# Reshaping a Nanobody Interface on a FaeA/PapI Family Regulator

## The target and its site

The target is a FaeA/PapI family transcriptional regulator from Enterobacteriaceae; the chain shown may be one domain of it. Members of this family help control the genes for bacterial fimbriae. The binder is a nanobody, a single antibody domain that recognizes its target mainly through three loops, CDR1, CDR2 and CDR3. Both chains are numbered sequentially from their first residue.

Target sequence: MTSLFNMIDANRDNLSNSSGSILQGKMHTVLMVVCGAGEEGLTTREIAELSDMSVYAARNWLLKLEEEGHIYKSSRPRNTTWHVILR

Starting nanobody: QVQLQESGGGLVQAGGSLRLSCAASGRTSSVGSDGWFRQAPGTEREFVAAIWRIIGRAYYADSVKGRFTISIDKAKNTVYLQMNSLKPEDTAVYYCAAIVKDSGGRYGAYWGQGTQVTVSS

The two are predicted to dock like this:
């Protein structure tokens, strides 16, 4: 497990191989979890637990999903919660 | 208590079709998501498809796009995976999974026991 700190290197390796591997599957798993929540959304920690991954890994996938326009974050109460974009 | 039970697996020739079913019991909320995962021997469990219950939007792994369709029958509380144009590389144990709000108001991830799909060349 050598490349956690080197997300840039992992991204380089992924770009040189293909986009359809295990990493894409984990992104879809995180999306499935966010879609499972009601209006209250879920925190990053809750998503990590439900997805069986570290908080660090879950945050990285959530940021990618947000960038791609599938989810948004809200900090309304105290903690950031993640929500699926319905439009 | 949410329990998921898969059915519909079996042996099929390449190019054939199968429909998997995932019957849920104990679900008390219409909020949630359902999905299918698969695992071949010596590999990690991989995402196949998921559906967002409220709006019915589905998404798929690239390896199955255009061949597999996930759907839900809310009245029967059953999720389906229609698998067409099956290939030997689709051989795996298929698991259904759900994200469900339990009776205590907490979200949980629930898994079925798995059903074997074997695609012969």
């Amino acid at each position: 497990m050598t490349s956690l700190f080197n997300m840039i290197d992992a991204n380089r390796d992924n770009l040189s191989n293909s986009s359809g591997s295990i990493l894409q599957g984990k992104m879809h798993t995180v999306l499935m979890v966010v879609c499972g929540a009601g209006e209250e959304g879920l925190t990053t920690r809750e998503i990590a637990e439900l997805s069986d991954m570290s908080v660090y890994a879950a945050r990285n996938w959530l940021l990618k999903l947000e960038e791609e326009g599938h989810i948004y974050k809200s900090s309304r109460p105290r903690n950031t919660t993640w929500h699926v974009i319905l439009r | 208590q949410v329990q998921l039970q898969e059915s519909g697996g079996g042996l099929v020739q390449a190019g054939g079709s199968l429909r998997l079913s995932c019957a849920a019991s104990g679900r008390t909320s219409s909020v949630g998501s359902d999905g299918w995962f698969r695992q071949a021997p010596g590999t990690e469990r991989e995402f196949v498809a998921a559906i967002w219950r409220i709006i019915g939007r589905a998404y798929y792994a690239d390896s199955v796009k255009g061949r597999f369709t996930i759907s839900i029958d809310k009245a029967k509380n059953t999720v389906y995976l229609q698998m067409n144009s099956l290939k030997p590389e689709d051989t795996a144990v298929y698991y259904c999974a759900a994200i469900v709000k339990d009776s205590g108001g907490r979200y949980g991830a629930y898994w079925g026991q798995g059903t074997q799909v074997t695609v012969s060349s």

The structures and outcomes described here were all computed, at the binding interface, and none was measured.

The site centers on a target helix that includes His28, Leu31, Met32, Val33 and Cys35. Beside it lie a loop with Ala37, Gly38, Glu40 and Leu42, the helix residue Leu50, and an edge formed by Val84 and Leu86. Much of this surface is greasy, with Glu40 as a charged exception.

In the starting model, binder residues Ser33, Phe37, Ala50 and Tyr59 met Met32, while Phe47 lay against Gly25 and His28. Trp52 reached Cys35, Val84 and Leu86. In CDR3, Ile99 covered Val33 and Gly36, Lys101 paired its charge with Glu40, and Tyr107 touched Ala37, Glu40 and Leu42 while hydrogen bonding to Glu40 and the backbone of Gly38.

## Trial 1: Trp52 to Lys and Ile55 to Arg

Both substitutions fell in CDR2. Trp52 packed against the target's Cys35, Val84 and Leu86 and hydrogen bonded to the backbone of Cys35. Ile55 had no steady contact. Together they gave a predicted gain, and the pair became the best design so far. Lys52 kept Cys35 and Leu86 and added a hydrogen bond to the backbone of Ala37, while Arg55 settled on Leu86. Tyr59 let go of His28 and Met32. The added polar contact may have outweighed the lost aromatic surface.

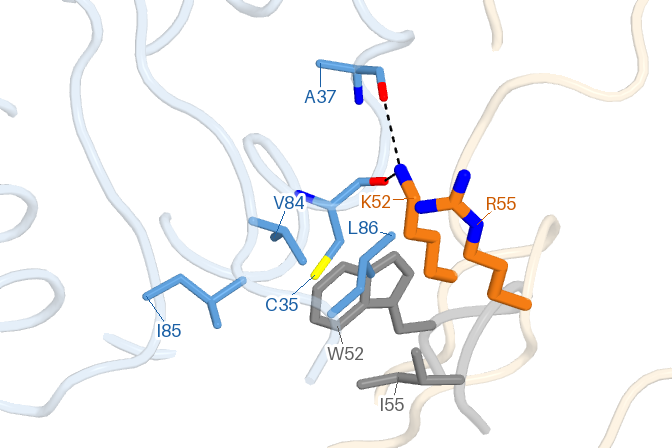
Trp52 to Lys and Ile55 to Arg, with old side chains in gray, new ones in orange, and target residues, including Cys35, Ala37 and Leu86, in blue. These views use one predicted model apiece and draw its polar contacts as dashes; some don't hold up in repeat predictions, and the text doesn't count them.

## Trial 2: Asp34 to Val, Ala50 to Leu and Tyr59 to Val

Asp34, in CDR1, made only slight contact with the target's Met32. In CDR2, Ala50 sat directly on Met32, and Tyr59 covered Leu31 and Cys35. This combination is expected to hurt badly, and it was dropped. The prediction no longer placed the nanobody with confidence, so no new contacts can be described. Leucine is bulkier than alanine, and crowding at Met32 is one possible cause.

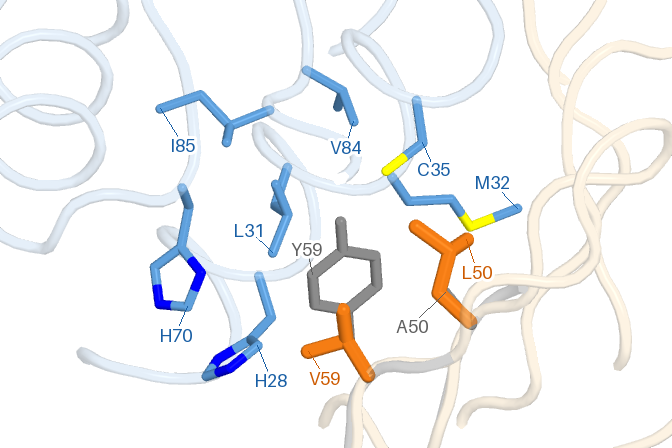
Tyr59 to Val and Ala50 to Leu, laid onto the earlier pose near target residues Leu31, Met32 and Cys35.

## Trial 3: Gly32 to Ala, Asp34 to Glu and Arg57 to Gly

Two CDR1 residues changed here: Gly32, which lightly touched the target's Cys35 and Gly36, and Asp34, which grazed Met32. The third substitution removed the side chain of Arg57 in CDR2, which hydrogen bonded to the backbone of Ile85. A large predicted loss followed, and the best design so far stood. Its binding pose could not be recovered reliably. Losing the reach of Arg57 may have contributed, though the three changes were not separated.

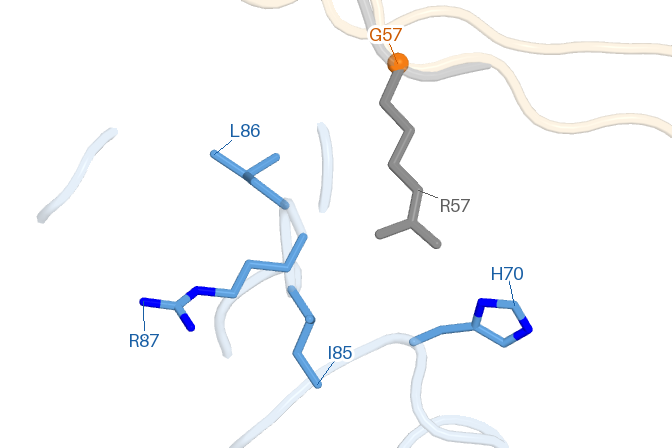
Arg57 to Gly, laid onto the earlier pose near target residues His70, Ile85, Leu86 and Arg87.

## Trial 4: Asp34 to Leu, Ile54 to Ser and Asp102 to Leu

One substitution fell in each CDR. Asp34 brushed the target's Met32, while Ile54 and Asp102 had no steady contact. The trio is expected to help, and it was carried forward as the best design so far. Leu102 now packed on Met1; Leu34 still only grazed Met32, and Ser54 touched nothing steadily. Elsewhere, Lys52 gained Val84, Arg106 formed a salt bridge with Glu49, and Tyr107 regained packing on Glu40. A greasy leucine suits Met1 better than a charged aspartate, which may explain part of the gain.

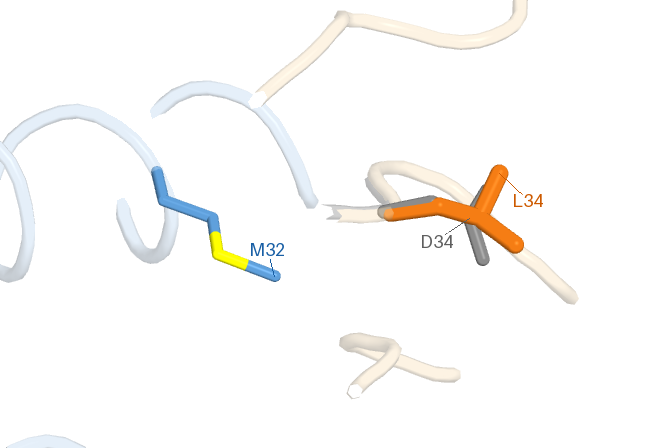
Asp34 to Leu, shown beside target residue Met32.

## Trial 5: Gly32 to Phe and Tyr107 to Leu

Gly32, in CDR1, lay lightly against the target's Cys35 and Gly36. Tyr107, in CDR3, was far busier: it packed on Ala37, Glu40, Leu42 and Leu50 and hydrogen bonded to Glu40 and the backbone of Gly38. Replacing both brought a severe predicted loss, so neither was kept. The model offered no dependable arrangement to inspect. Leucine can fill greasy space but cannot form tyrosine's hydrogen bonds, a likely handicap here.

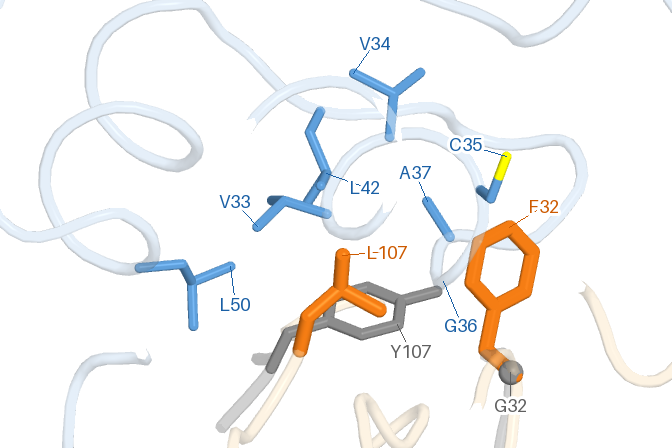
Tyr107 to Leu and Gly32 to Phe, laid onto the earlier pose near target residues Cys35, Gly36, Ala37 and Leu42.

## Trial 6: Gly35 to Asp and Gly108 to Glu

Two glycines acquired acidic side chains. Gly35, in CDR1, had slight contact with the target's Met32; Gly108, in CDR3, had equally slight contact with Met1 and Leu50. These substitutions are expected to hurt greatly, and the best design so far was unchanged. Confidence in the docked position was lost. Negative charge is poorly matched to these greasy neighbors, which may be the reason, but either substitution could be responsible.

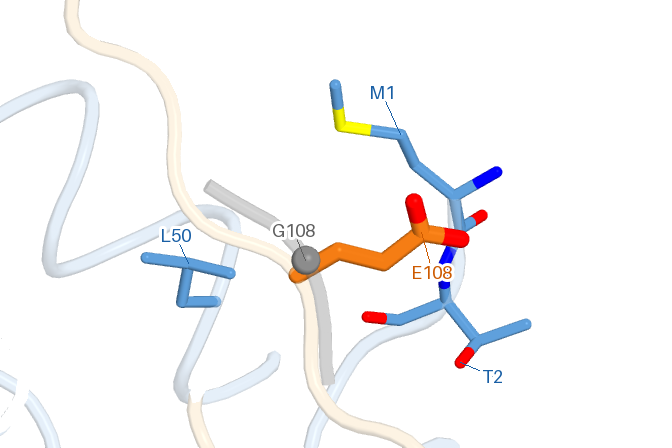
Gly108 to Glu, laid onto the earlier pose near target residues Met1, Thr2 and Leu50.

## Trial 7: Lys52 to Ser, Arg57 to Val and Ala109 to Arg

In CDR2, Lys52 packed on the target's Cys35, Val84 and Leu86 and hydrogen bonded to the backbone of Cys35. Arg57 hydrogen bonded to His70 and the backbone of Ile85 and lay on Arg87. Ala109, in CDR3, touched Leu4. The result was a predicted loss, and the trio was set aside. The nanobody shifted on the target. Ser52 kept only a faint contact with Cys35, and Val57 had none. Arg109 did form a salt bridge with the target's Asp52 and contacts with Leu50, but these probably did not repay what CDR2 gave up.

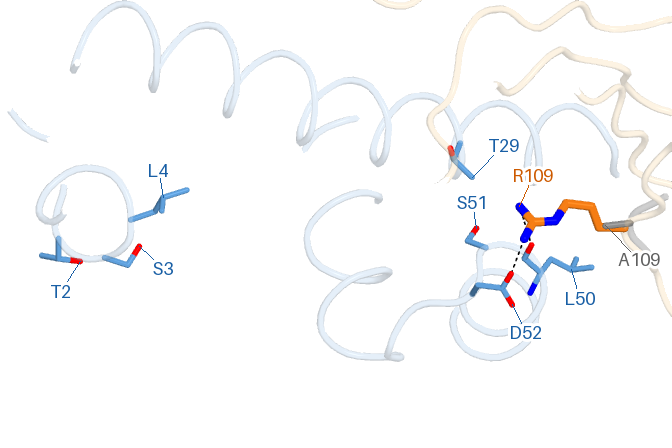
Ala109 to Arg, shown with target residues including Leu4, Leu50 and Asp52.

## Trial 8: Leu34 to Asn and Tyr107 to Phe

Leu34, in CDR1, merely skimmed the target's Met32. Tyr107 held its packing on Ala37, Glu40, Leu42 and Leu50, along with hydrogen bonds to Glu40 and the backbone of Gly38. A large predicted loss kept this pair out of the best design so far. No trustworthy pose emerged. Phenylalanine retains the ring but lacks the hydroxyl, so missing hydrogen bonds may be to blame, although Asn34 changed alongside it.

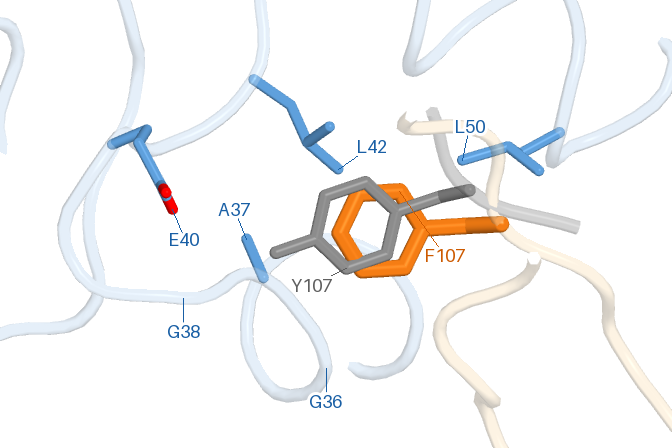
Tyr107 to Phe, shown near target residues Ala37, Gly38, Glu40, Leu42 and Leu50.

## Trial 9: Tyr59 to Glu and Tyr107 to Asn

Both substitutions replaced tyrosines. Tyr59, in CDR2, rested on the target's Leu31 and Cys35; Tyr107, in CDR3, made the packing and hydrogen bonds already described around Ala37, Gly38 and Glu40. The pair is expected to hurt severely and went no further. The binding position became uncertain. Asparagine is polar but smaller than tyrosine and has no ring to cover the greasy surface, a plausible weakness.

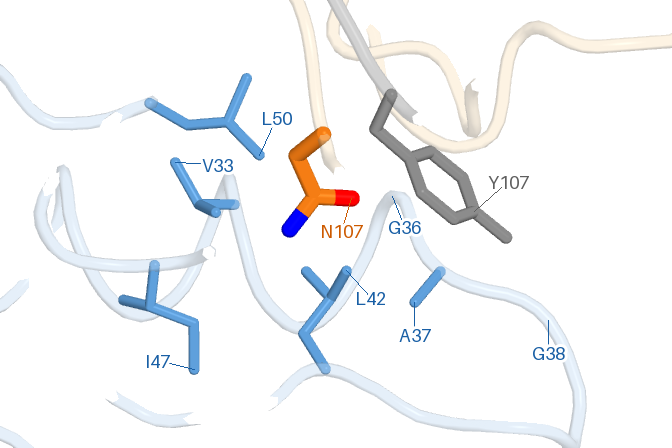
Tyr107 to Asn, laid onto the earlier pose near target residues Gly36, Ala37, Gly38 and Leu42.

## Trial 10: Tyr107 to Phe and Tyr110 to Arg

The Tyr107 substitution to phenylalanine returned, now with a different partner. Tyr107 had the same contacts as before, while Tyr110, also in CDR3, had no steady target contact. Again there was a large predicted loss, and the best design so far remained in place. This time the contacts could be read. Phe107 still packed on Ala37, Glu40 and Leu42 and added Gly36, but it lost Leu50 and both hydrogen bonds. Arg110 touched nothing steadily, and Lys52 lost Val84. The missing hydroxyl is a reasonable suspect, though Arg110 cannot be cleared.

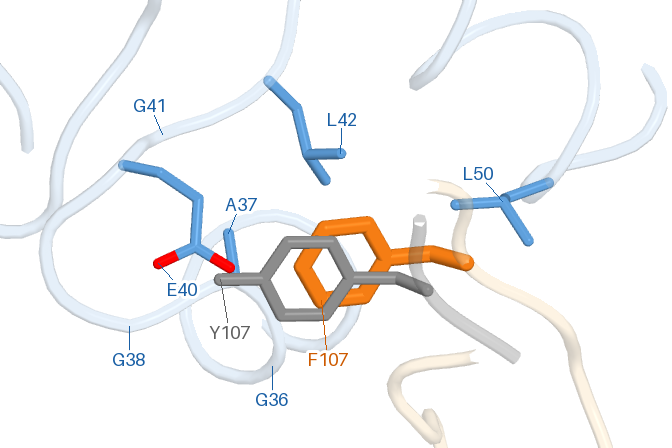
Tyr107 to Phe, shown with target residues including Gly36, Ala37, Gly38 and Glu40.

## Trial 11: Leu102 to Tyr and Gly108 to Val

These CDR3 substitutions lay near the start of the target chain. Leu102 packed on Met1, and Gly108 made light contact with Met1 and Leu50. The change is expected to be strongly harmful and was not retained. Tyr102 lost its hold, while Val108 packed on Met1 instead. Lys52 lost Val84, Arg106 lost its salt bridge with Glu49, and Tyr107 lost its packing on Glu40. The added bulk at position 108 may have disturbed the loop.

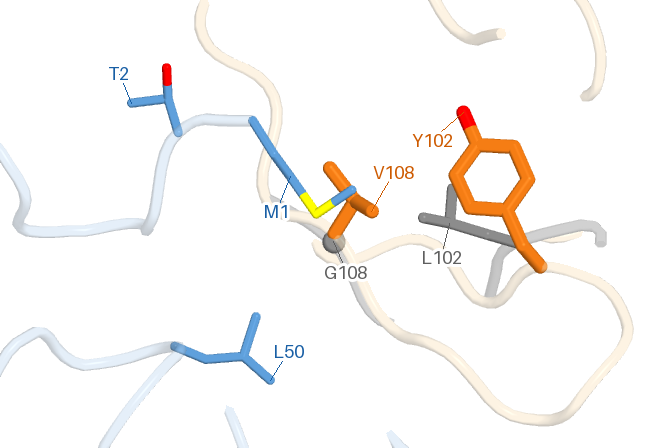
Gly108 to Val and Leu102 to Tyr, shown near target residues Met1, Thr2 and Leu50.

## Trial 12: Arg57 to Tyr and Tyr59 to His

In CDR2, Arg57 hydrogen bonded to the target's His70 and the backbone of Ile85 and packed on Arg87. Tyr59 covered Leu31 and Cys35. The two substitutions together produced a predicted gain and became the best design so far. Tyr57 spread over Leu31, Cys35, Val84 and Leu86. His59 hydrogen bonded to His28 and packed on His28, Leu31 and Met32. Phe47 also gained Met32, and the backbone of Tyr60 bonded to His28, while Ile99 lost Met32 and Arg106 lost Glu49. An aromatic ring at position 57 probably suits this greasy patch, but the pair shares the credit.

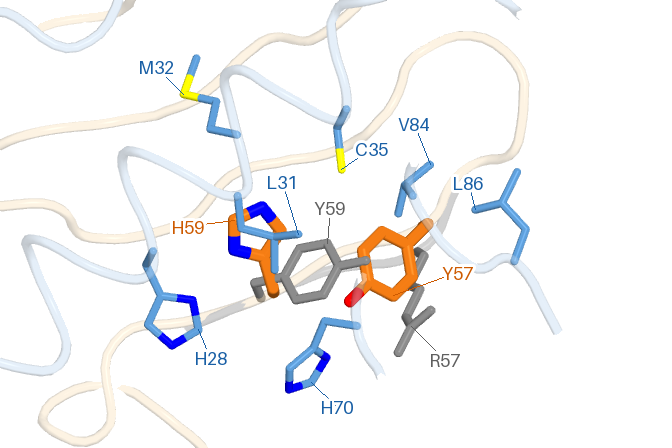
Tyr59 to His and Arg57 to Tyr, shown with target residues including His28, Leu31, Cys35 and Val84.

## Trial 13: His59 to Leu and Lys101 to His

His59, in CDR2, hydrogen bonded to the target's His28 and packed on His28, Leu31 and Met32. Lys101, in CDR3, formed a salt bridge with Glu40. Changing both led to a predicted loss, so the best design so far kept His59 and Lys101. Leu59 still covered His28 and Leu31 but lost Met32 and the hydrogen bond; His101 barely met Glu40. Less polar and charged pairing is the likely reason, with the two effects unresolved.

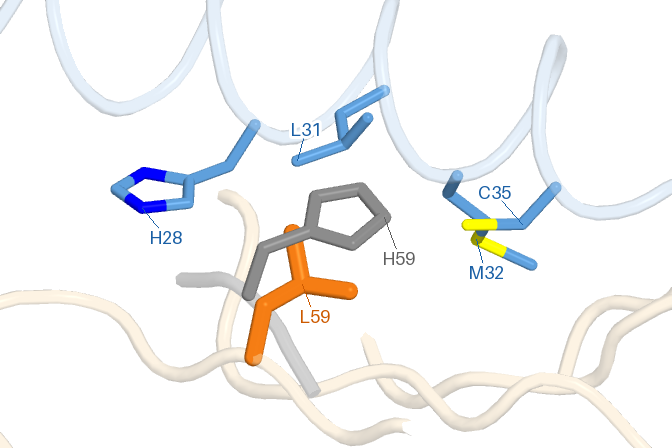
His59 to Leu, shown near target residues His28, Leu31, Met32 and Cys35.

## Trial 14: Ser33 to Ile and Tyr107 to Gln

Ser33, in CDR1, hydrogen bonded to the backbones of the target's Met32 and Gly36 and packed on Cys35. Tyr107 now packed on Ala37, Leu42 and Leu50 and retained its hydrogen bonds to Glu40 and the backbone of Gly38. This pair is expected to hurt a great deal and was discarded. The nanobody could not be positioned convincingly. Isoleucine's side chain cannot replace serine's hydrogen bonds, which may have weakened the center of the interface.

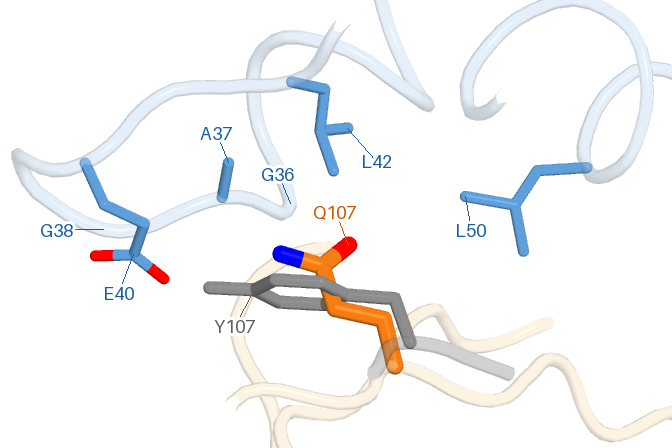
Tyr107 to Gln, laid onto the earlier pose near target residues Ala37, Gly38, Glu40 and Leu50.

## Trial 15: Gly108 to Ile and Ala109 to Val

These neighboring CDR3 residues each made slight contact with the target's Leu50. Both received larger, branched side chains. The prediction was a heavy loss, and the smaller residues stayed. With no reliable pose, the cause remains open; crowding beside Leu50 is one possibility.

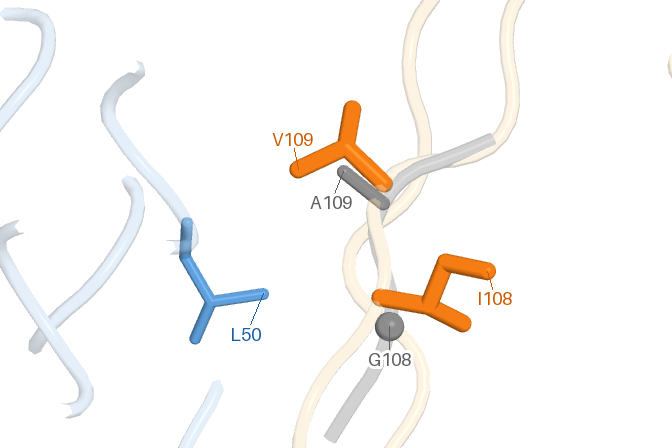
Gly108 to Ile and Ala109 to Val, laid onto the earlier pose near target residue Leu50.

## Trial 16: Gly32 to Ser, Ala50 to Tyr and Tyr107 to Leu

Gly32 lightly touched the target's Cys35 and Gly36, Ala50 packed on Met32, and Tyr107 kept its contacts with Ala37, Leu42 and Leu50 and its two hydrogen bonds. Changing all three is expected to be very damaging, and none was adopted. The complex lost its defined arrangement. Tyrosine is much larger than alanine, so crowding at position 50 may have played a part.

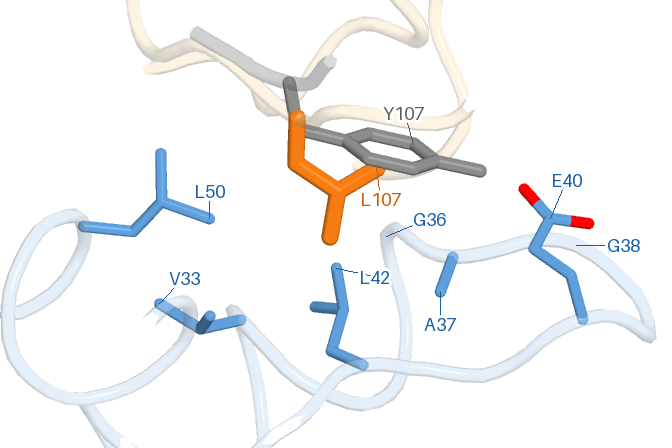
Tyr107 to Leu, laid onto the earlier pose near target residues Ala37, Gly38, Glu40 and Leu42.

## Trial 17: His59 to Trp, Ile99 to Leu and Tyr107 to Leu

His59 bonded to the target's His28 and packed on Leu31 and Met32. Ile99, in CDR3, covered Val33 and Gly36, and Tyr107 kept its packing and hydrogen bonds at Ala37, Gly38 and Glu40. The outcome was a large predicted loss, leaving the best design so far intact. No secure pose was available to explain it. Loss of tyrosine's hydrogen bonding is again a candidate, but three substitutions came together.

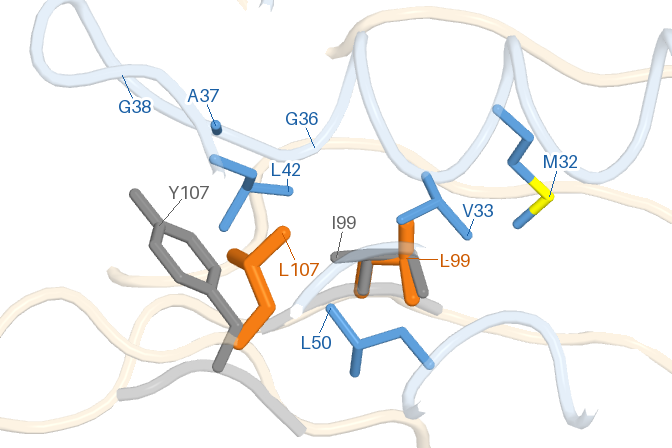
Tyr107 to Leu and Ile99 to Leu, laid onto the earlier pose near target residues Val33, Gly36, Ala37 and Leu42.

## The final design

The overall best was the design formed in Trial 12, which combined the substitutions of Trials 1, 4 and 12. Its predicted improvement over the start was large.

Final nanobody: QVQLQESGGGLVQAGGSLRLSCAASGRTSSVGSLGWFRQAPGTEREFVAAIKRSRGYAHYADSVKGRFTISIDKAKNTVYLQMNSLKPEDTAVYYCAAIVKLSGGRYGAYWGQGTQVTVSS

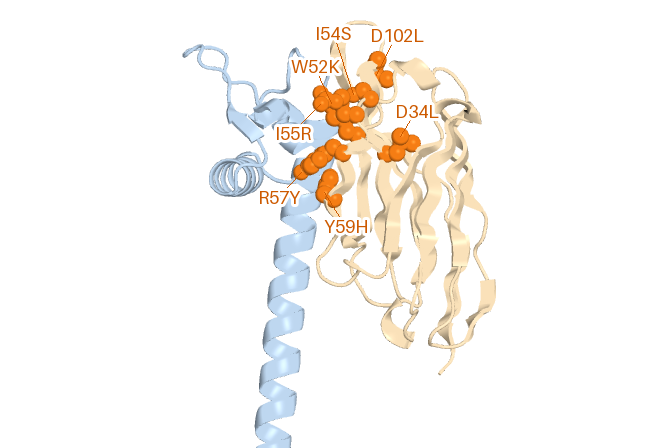
The whole final complex, with the target in pale blue, the binder in pale orange, and the side chains that differ from the start as orange spheres.

## What this target wants from a binder

The predictions favor a binder that covers the greasy helix surface while meeting its few polar partners. At position 107, they favor tyrosine, whose ring packs near Ala37 and whose side chain hydrogen bonds to Glu40 and the backbone of Gly38. Phenylalanine, leucine, asparagine and glutamine all did badly there, though always beside other changes.

In CDR2, lysine at 52 and tyrosine at 57 are favored around Cys35, Val84 and Leu86, and histidine at 59 suits His28 and Met32. Small replacements at 52 and 57 appeared only in losing combinations. Position 50 seems to call for a small residue against Met32, since leucine and tyrosine both accompanied large losses.

Elsewhere, serine at 33, isoleucine at 99 and lysine at 101 are worth keeping: they supply backbone hydrogen bonds, greasy cover and a charge partner for Glu40. Leucine at 102 is a tentative choice near Met1. Glycines 32, 35 and 108 are best left alone, because every larger side chain tried there came with a large predicted loss, although none was tested by itself. Above all, the predictions advise against giving up Tyr107's mixed role or adding bulk where the nanobody already fits closely.